The target is YMR310C, a putative methyltransferase from Saccharomyces cerevisiae. The site lies toward the C-terminal end of its sequence, where helices, loops and a short stretch of strand present hydrophobic side chains alongside acidic ones.

Target sequence: MSSTRKFKKVEKPLSQTRHYSLCIPTTLVSDCRNLSQITHKVYQVAKFASLFNVSEVVILEDNSQVDATKKKISTAKLILALLQYFVTPPYLRNTVFNEKFRPYLTAASKLPRLSTLPFTRYQKQDHGRYREGLTIKMQKPTLARKKIGKVFKQTKYINIGKSKALALQSQLVPINARVTIDTITRKIVSPQEAYGDFTGLDSQYGYYTRIASSFTDLFMKGPLKEGYTQSVYVPLTTRDTSIPELSSLPTAETNPHILLVFSTWDTLARAFKLDQDQFVDCQGPQEFFDAQLPCPVSNSDVADAIPMTLTTLSTVF

The binder is a nanobody (VHH), and its starting sequence is: DVQLVESGGGLVQPGGSLRLSCAASGFTFSNYAVGWFRQAPGKEREFIGSISGSGKSIFYAVSEKGRFTISRDNSKNTLYLQMNSLRPEDTAVYYCAAQRGSFQPVKYDYWGQGTLVTVSS

Folding the sequences together gives this model.
């Protein structure tokens, strides 16, 4: 068979793999004293989420904590912004993030870029054919008046971090959206088509991020239309629960979506209580988990538990 | 072969009541959480509520609490939706659905074909 057949990236068996979603609580940063410590903790989460090609990171709010940092944004929104920052191409960071967020991102700008991301790995096999971009507003020339000109809600122009925006061949897309672009055909493509090893849930490369304000929001307001194939509790402290120990995972060939919930039971119980008016005779949060993992180290930190858990799942299961 | 078949839909006047049934076959019914959804014309499918495999836990969408009652009879492999105080905006195709594993309110592996409920004078 001819070796001259392909120069473009071969689609990886990513569609035949286990997709993980991580749920992390806002108490992740409860022992942090300043923005630099918060930023470093979230960086560790982003690093290992990226290393293991995690599809989604969900931030579970726990409002039991007093915020000693006196910041203007909630802890959940800060964690969200930091997680998004670490998977945003450096050339888009100034346009993706509002100027009001810059004080919160200063420590993040000093941390090493995540080398596992395709736009930082300097891969040569596609010769720079694919590029991440941000769709930018387009004004109709006859309506482009001074400061009050009408702006279209769709556009053909993409900021790709160069002096001129890239114009799409024949597509109009919503403004202010992250996209992956084939710069040769000038078309939007899926991250999987471009990079092959993508397991994310969105049209942009990197893990999807969201905030769950309550326990049911974790399951109901996710981006997965069909929900999670399996939900697994990953305890941070030893505690007797009725959840069965994990014995197997769905096979990679079925492309399962597995939710891993890193939390103490108390955090889950508080989040569950916020939804109590929606339940009749519910036994508690344990009914929402298919399995649990043993707590590998008493009082595990979430940032440490993530790589330990993901390594165990990839090597033992 | 997995099947979910809804029945009991029809025309009803505002303020009326209707009981929907969903007959399940082809799987061990008691191992599955089951739920009800609806889809009005031109709208996205909407979650109504679900009930765990044992029947001990029931979850309702907040907007439907109090008017709708979900129950199951595992001996008959049947899921029920009792709808009271019906309104014209309840007009939709109603679907039952089943999920394997944990009690997740929106994740479902199997779906029925739907039964039409029309609420009008």
């Amino acid at each position: 068979m001819s070796s001259t057949r392909k120069f473009k990236k071969v689609e990886k068996p990513l569609s035949q793999t286990r997709h993980y979603s991580l749920c992390i609580p806002t108490t992740l940063v409860s022992d942090c004293r300043n923005l630099s410590q918060i930023t470093h903790k979230v960086y560790q989460v982003a690093k290992f989420a990226s290393l293991f090609n995690v599809s989604e990171v969900v931030i579970l709010e726990d409002n039991s904590q007093v915020d000693a940092t006196k910041k203007k944004i909630s802890t959940a929104k800060l964690i969200l912004a930091l997680l998004q920052y670490f998977v945003t191409p450096p050339y888009l960071r100034n346009t993706v993030f509002n100027e009001k967020f810059r004080p919160y991102l200063t420590a993040a700008s000093k941390l090493p870029r995540l080398s596992t991301l395709p736009f930082t790995r300097y891969q040569k096999q596609d010769h720079g054919r694919y590029r991440e971009g941000l769709t930018i507003k387009m004004q109709k020339p006859t309506l482009a008046r001074k400061k009050i000109g009408k702006v279209f809600k769709q556009t053909k122009y993409i900021n790709i971090g160069k002096s001129k925006a890239l114009a799409l061949q024949s597509q109009l897309v919503p403004i202010n959206a992250r996209v992956t672009i084939d710069t040769i055909t000038r078309k939007i493509v899926s991250p999987q088509e471009a990079y092959g090893d993508f397991t994310g849930l969105d049209s942009q490369y990197g893990y999807y991020t969201r905030i769950a304000s309550s326990f049911t929001d974790l399951f109901m307001k996710g981006p997965l239309k069909e929900g999670y194939t399996q939900s697994v509790y990953v305890p941070l402290t030893t505690r007797d629960t009725s959840i069965p120990e994990l014995s197997s995972l769905p096979t990679a060939e079925t492309n399962p979506h597995i939710l891993l919930v890193f939390s103490t039971w108390d955090t889950l119980a508080r989040a569950f209580k916020l939804d109590q008016d929606q339940f009749v005779d519910c036994q508690g949060p344990q009914e929402f988990f298919d399995a649990q993992l043993p707590c590998p180290v008493s009082n595990s930190d979430v940032a440490d538990a993530i790589p330990m858990t993901l390594t165990t799942l990839s090597t033992v299961f | 072969d997995v099947q979910l078949v809804e029945s009991g839909g029809g025309l009803v006047q505002p303020g009326g009541s209707l009981r929907l049934s969903c007959a399940a076959s082809g799987f061990t019914f008691s191992n599955y959480a089951v739920g009800w959804f609806r889809q009005a014309p031109g709208k996205e499918r909407e979650f109504i509520g679900s009930i765990s495999g044992s029947g001990k836990s029931i979850f309702y969408a907040v907007s439907e609490k109090g008017r709708f009652t979900i129950s199951r009879d595992n001996s008959k492999n049947t899921l029920y939706l009792q709808m009271n105080s019906l309104r014209p905006e309840d007009t939709a195709v109603y679907y039952c659905a089943a999920q394997r594993g944990s009690f997740q309110p929106v994740k479902y592996d199997y779906w029925g074909q739907g039964t039409l409920v029309t609420v009008s004078s």

Numbering runs sequentially along each chain and follows no antibody scheme. All structures and binding outcomes here are computed rather than measured.

In the starting model, the binder's I58 and Y60 pair backbone to backbone with the target's V280 and Q278. CDR3 lies over the target's F219, M220 and F288 and reaches Y228 and D290. This design is the first running best.

Trial 1 is Q104M in CDR3. The glutamine rests against the target's F219 and Y228 and hydrogen-bonds to the Y228 backbone. Computed binding is about unchanged, so glutamine stays. Methionine keeps both aromatic neighbours and reaches the target's Q230 and S231, which may offset the lost hydrogen bond.

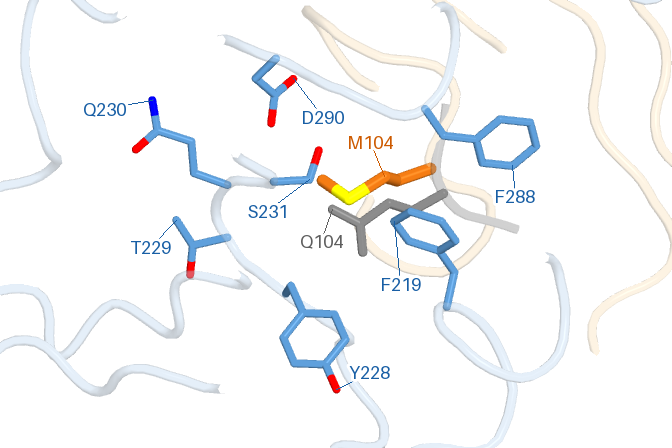
Q104M, with the old side chain in gray, the new one in orange and target residues, including F219, Y228, Q230 and S231, in blue. Dashes in these pictures mark polar contacts in a single prediction; the discussion ignores those that don't recur across predictions.

Trial 2, S102Y, replaces a CDR3 serine that hydrogen-bonds to the target's S231 and D290 and touches F288 and F289. The variant scores far below the running best and is dropped. It has no reliably predicted binding pose, but a plausible inference is that an aromatic ring cannot fit where the small serine sits.

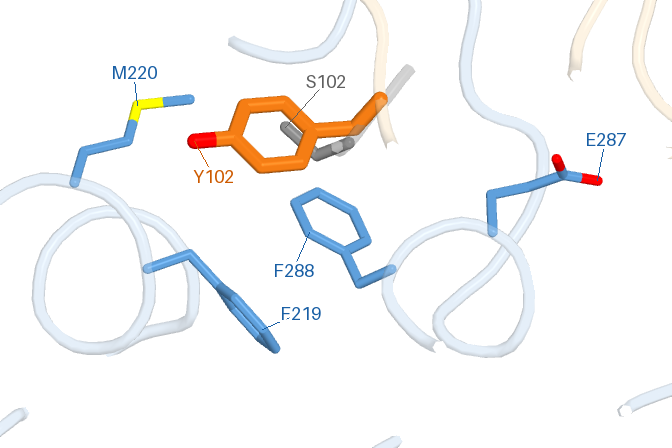
S102Y near the target's F219, M220, E287 and F288, with the old binder laid onto the new pose.

Trial 3 is Q104K, again replacing the glutamine that lies against the target's F219 and Y228. The modelled interaction gets much stronger, and this variant becomes the running best. Lysine forms a salt bridge with the target's D290, while the binder's S57, F59 and Y60 also gain contacts. Charge is the likely cause, since glutamine and methionine are also long and flexible but cannot form an ion pair.

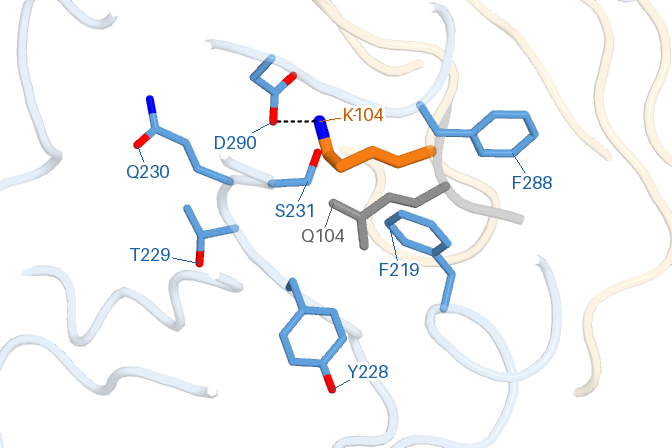
Q104K among the target's F219, Y228, F288 and D290.

Trial 4 makes the substitution G101R in CDR3, where the glycine only grazes the target's D290. The variant scores about level with the running best and is not kept. Arginine finds no lasting partner on the target. The binder's K104 and V106 gain some contacts while S102 loses others. A positive charge near an acid apparently adds little unless the two engage.

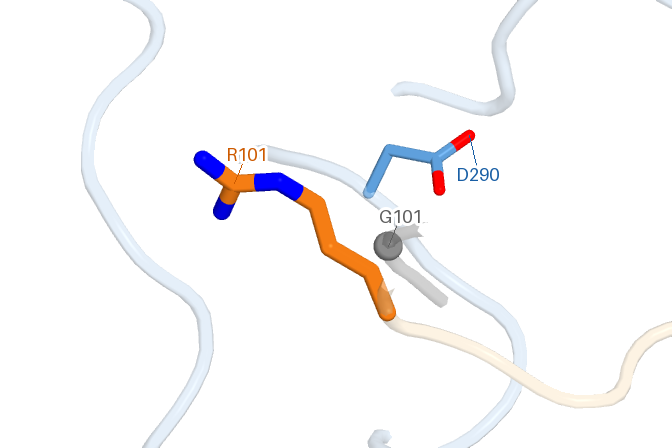
G101R and the target's D290.

Trial 5 is K107G. This CDR3 lysine lies along the target loop from E226 to T229 and forms a salt bridge with E226. Computed binding goes up sharply, and G107 joins K104 in the running best. The glycine makes a backbone-to-backbone hydrogen bond with the target's Y228, which the binder's V106 now touches too. Removing the side chain probably lets the main chain settle against the loop, an arrangement that seems worth more than the salt bridge.

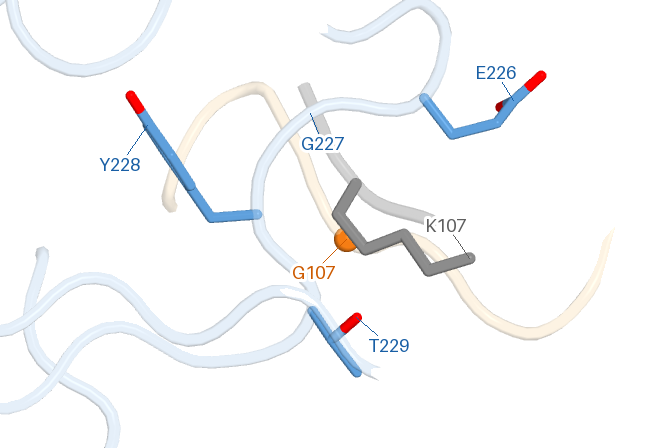
K107G beside the target's E226, G227, Y228 and T229.

Trial 6 combines S57R and F59V in CDR2. The serine hydrogen-bonds to the target's E287 and the D281 backbone and touches C282. The phenylalanine sits among the target's T216, M220, Q278, F279 and F288. The modelled interaction gets far weaker, and both substitutions are discarded. No dependable pose emerges. Arginine may crowd a tight polar site and valine may leave a hydrophobic gap, but this trial cannot separate the two effects.

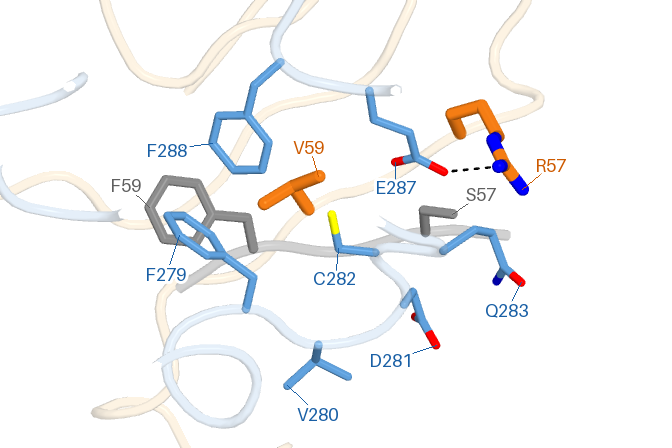
S57R and F59V with the target's F279 to Q283, E287 and F288.

Trial 7 pairs S52H in CDR2 with V106Y in CDR3. The serine just brushes the target's E287, and the valine leans on the target's G227 and Y228. The pair scores far below the running best, which stands. Histidine remains marginal to the interface, while tyrosine adds contact with the target's F219 and a hydrogen bond to S231.

The framework contacts also shift. The binder's F47, V62 and K65 lose interactions with the target's M220, Q278 and D277, respectively, while the binder's A61 and S63 gain hydrogen bonds. The added bulk may tilt the nanobody, although neither substitution can be blamed alone.

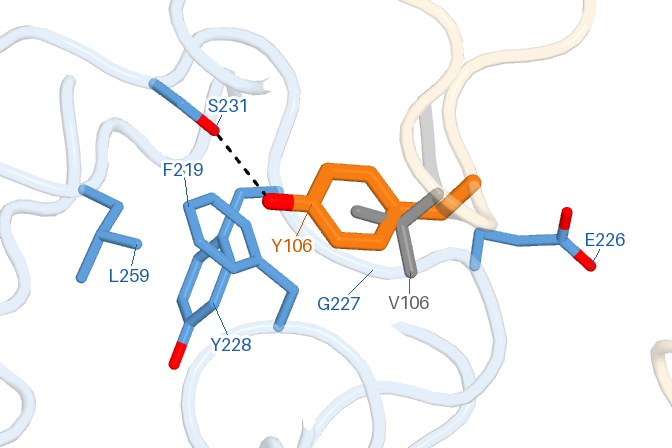
V106Y with the target's F219, G227, Y228 and S231.

Trial 8, P105Y, changes the CDR3 proline that nestles against the target's F219, M220 and F288. Computed binding goes down steeply, so proline is retained. The variant cannot be placed on the target with confidence. Tyrosine may fit this patch poorly, and it also removes the restraint that proline's ring puts on the loop.

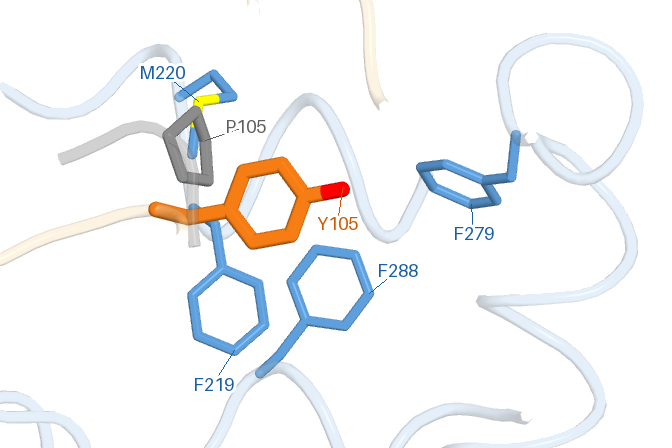
P105Y with the target's F219, M220, F279 and F288.

Trial 9 is K104V. In the running best, the lysine pairs with the target's D290 and touches F219, Q230, S231 and F288. With valine the modelled interaction gets much weaker, and lysine stays. The pose is too uncertain to read contacts from, but a short, branched, neutral side chain presumably lacks both the reach and the charge that suit this position.

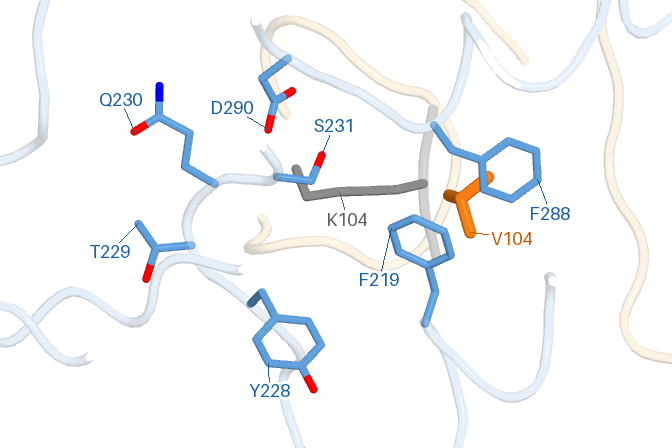
K104V among the target's F219, Q230, S231, F288 and D290.

Trial 10 makes the single substitution S57T, at the serine that bonds to the target's E287 and D281 backbone beside C282. It scores far below the running best and is set aside. The prediction yields no trustworthy pose. Threonine keeps the hydroxyl, so the likely trouble is its extra methyl group. A cramped site would also be consistent with the result for the pair containing S57R.

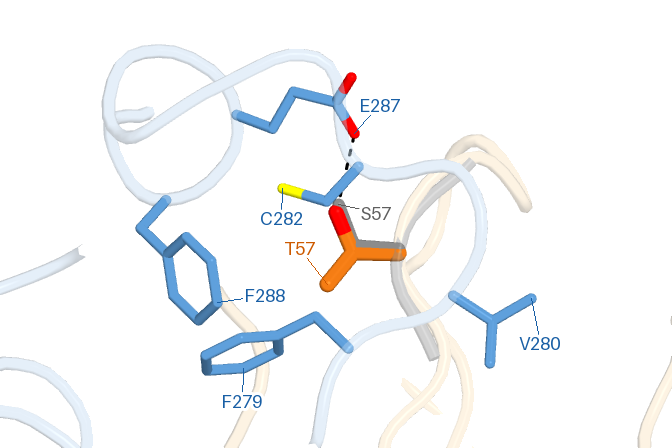
S57T near the target's V280, C282 and E287, with the old binder laid onto the new pose.

Trial 11 combines F103I and V106T in CDR3. The phenylalanine touches the target's C282, E287 and F288 and shares a backbone hydrogen bond with E287. The valine rests on the target's G227 and Y228. Computed binding goes up slightly, and both substitutions enter the running best.

Isoleucine keeps the backbone bond and the contacts with the target's E287 and F288. Threonine keeps valine's contacts and adds a hydrogen bond to the target's Y228 backbone. Elsewhere, the binder's K65 loses its salt bridge to the target's D277, and the binder's K104 loses some packing. The new hydrogen bond could explain the small gain, but neither substitution is tested alone.

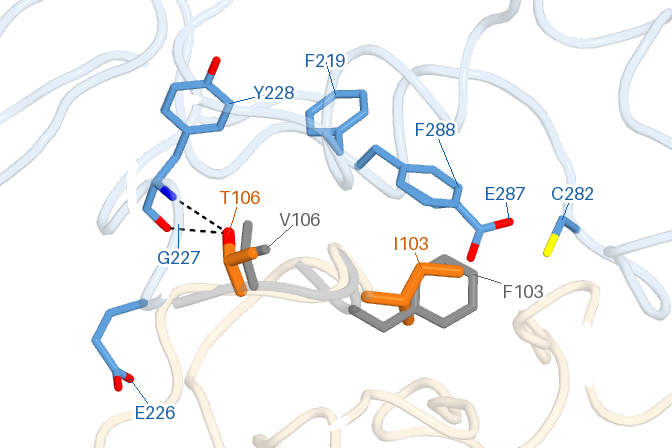
F103I and V106T with the target's G227, Y228, C282, E287 and F288.

Trial 12 is K104H, at a lysine that now touches the target's Q230 and retains its salt bridge to D290. The modelled interaction gets weaker, leaving the running best unchanged. Histidine contacts the target's F219 and F288 and hydrogen-bonds to S231 and D290, while the binder's S102 loses its own bond to that aspartate. A mostly neutral ring seems to be only a partial replacement for the charged amine.

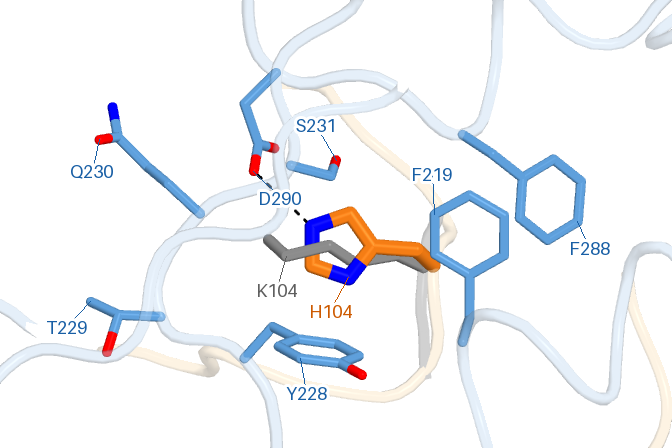
K104H among the target's F219, S231, F288 and D290.

Trial 13, F59Y, adds a hydroxyl to the CDR2 ring that sits among the target's T216, M220, Q278, F279 and F288. Computed binding holds roughly steady, and phenylalanine is kept. Tyrosine touches the same target residues except M220, suggesting that the shared ring does most of the work.

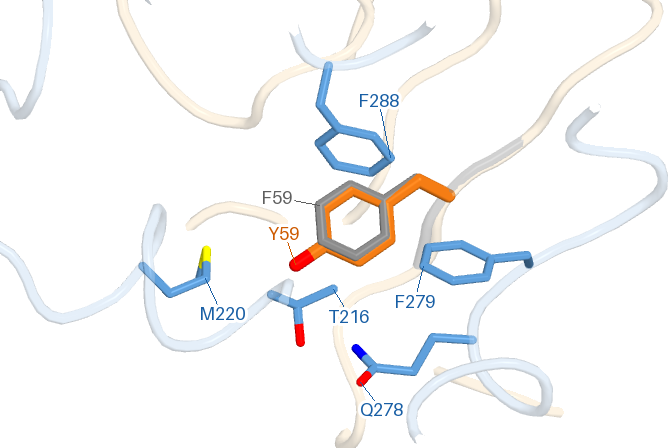
F59Y with the target's T216, M220, Q278, F279 and F288.

Trial 14 is P105I, at the proline lying against the target's F219, M220 and F288. The variant scores far below the running best and is not carried forward. Isoleucine touches the same residues, so the local contacts do not explain the drop. Farther away, the binder's S57 loses its hydrogen bonds to the target's D281 and E287 and bonds to the Q283 backbone instead. Taken with P105Y, this suggests that proline holds CDR3 in a shape that seats the whole binder.

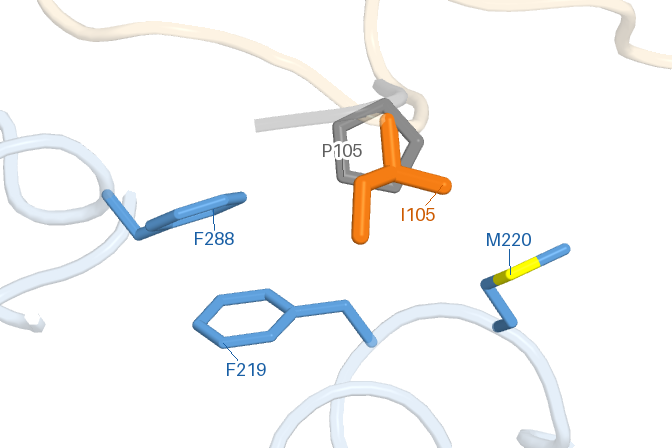
P105I with the target's F219, M220 and F288.

The best design overall is that of trial 11, which carries F103I, Q104K, V106T and K107G. It scores far above the start, and its interface is predicted with confidence.

Final sequence: DVQLVESGGGLVQPGGSLRLSCAASGFTFSNYAVGWFRQAPGKEREFIGSISGSGKSIFYAVSEKGRFTISRDNSKNTLYLQMNSLRPEDTAVYYCAAQRGSIKPTGYDYWGQGTLVTVSS

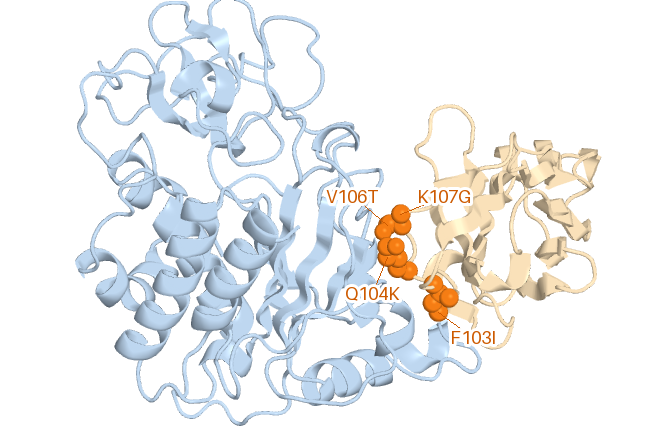
The final complex, with the target in pale blue, the binder in pale orange and the side chains that differ from the start as orange spheres.

Against this target, the predictions favor a CDR3 that combines a well-placed charge with close backbone contact. The largest gains come from lysine at binder position 104, which reaches the target's D290, and glycine at binder position 107, which pairs with the target's Y228 backbone. In the same binder loop, the models prefer a small serine at 102 and proline at 105, the latter over the target's F219, M220 and F288. The binder's I103 and T106 are slightly favored as a pair.

Outside CDR3, the predictions favor serine at binder position 57 and accept either phenylalanine or tyrosine at 59. The binder's I58 and Y60 maintain the backbone pairing with the target's V280 and Q278, and framework residues E44 and R45 form salt bridges with the target's K225 and E226. On the binder, the predictions argue against enlarging S57 or S102, replacing P105, removing the charge at 104, or adding bulk at 52 and 106 together.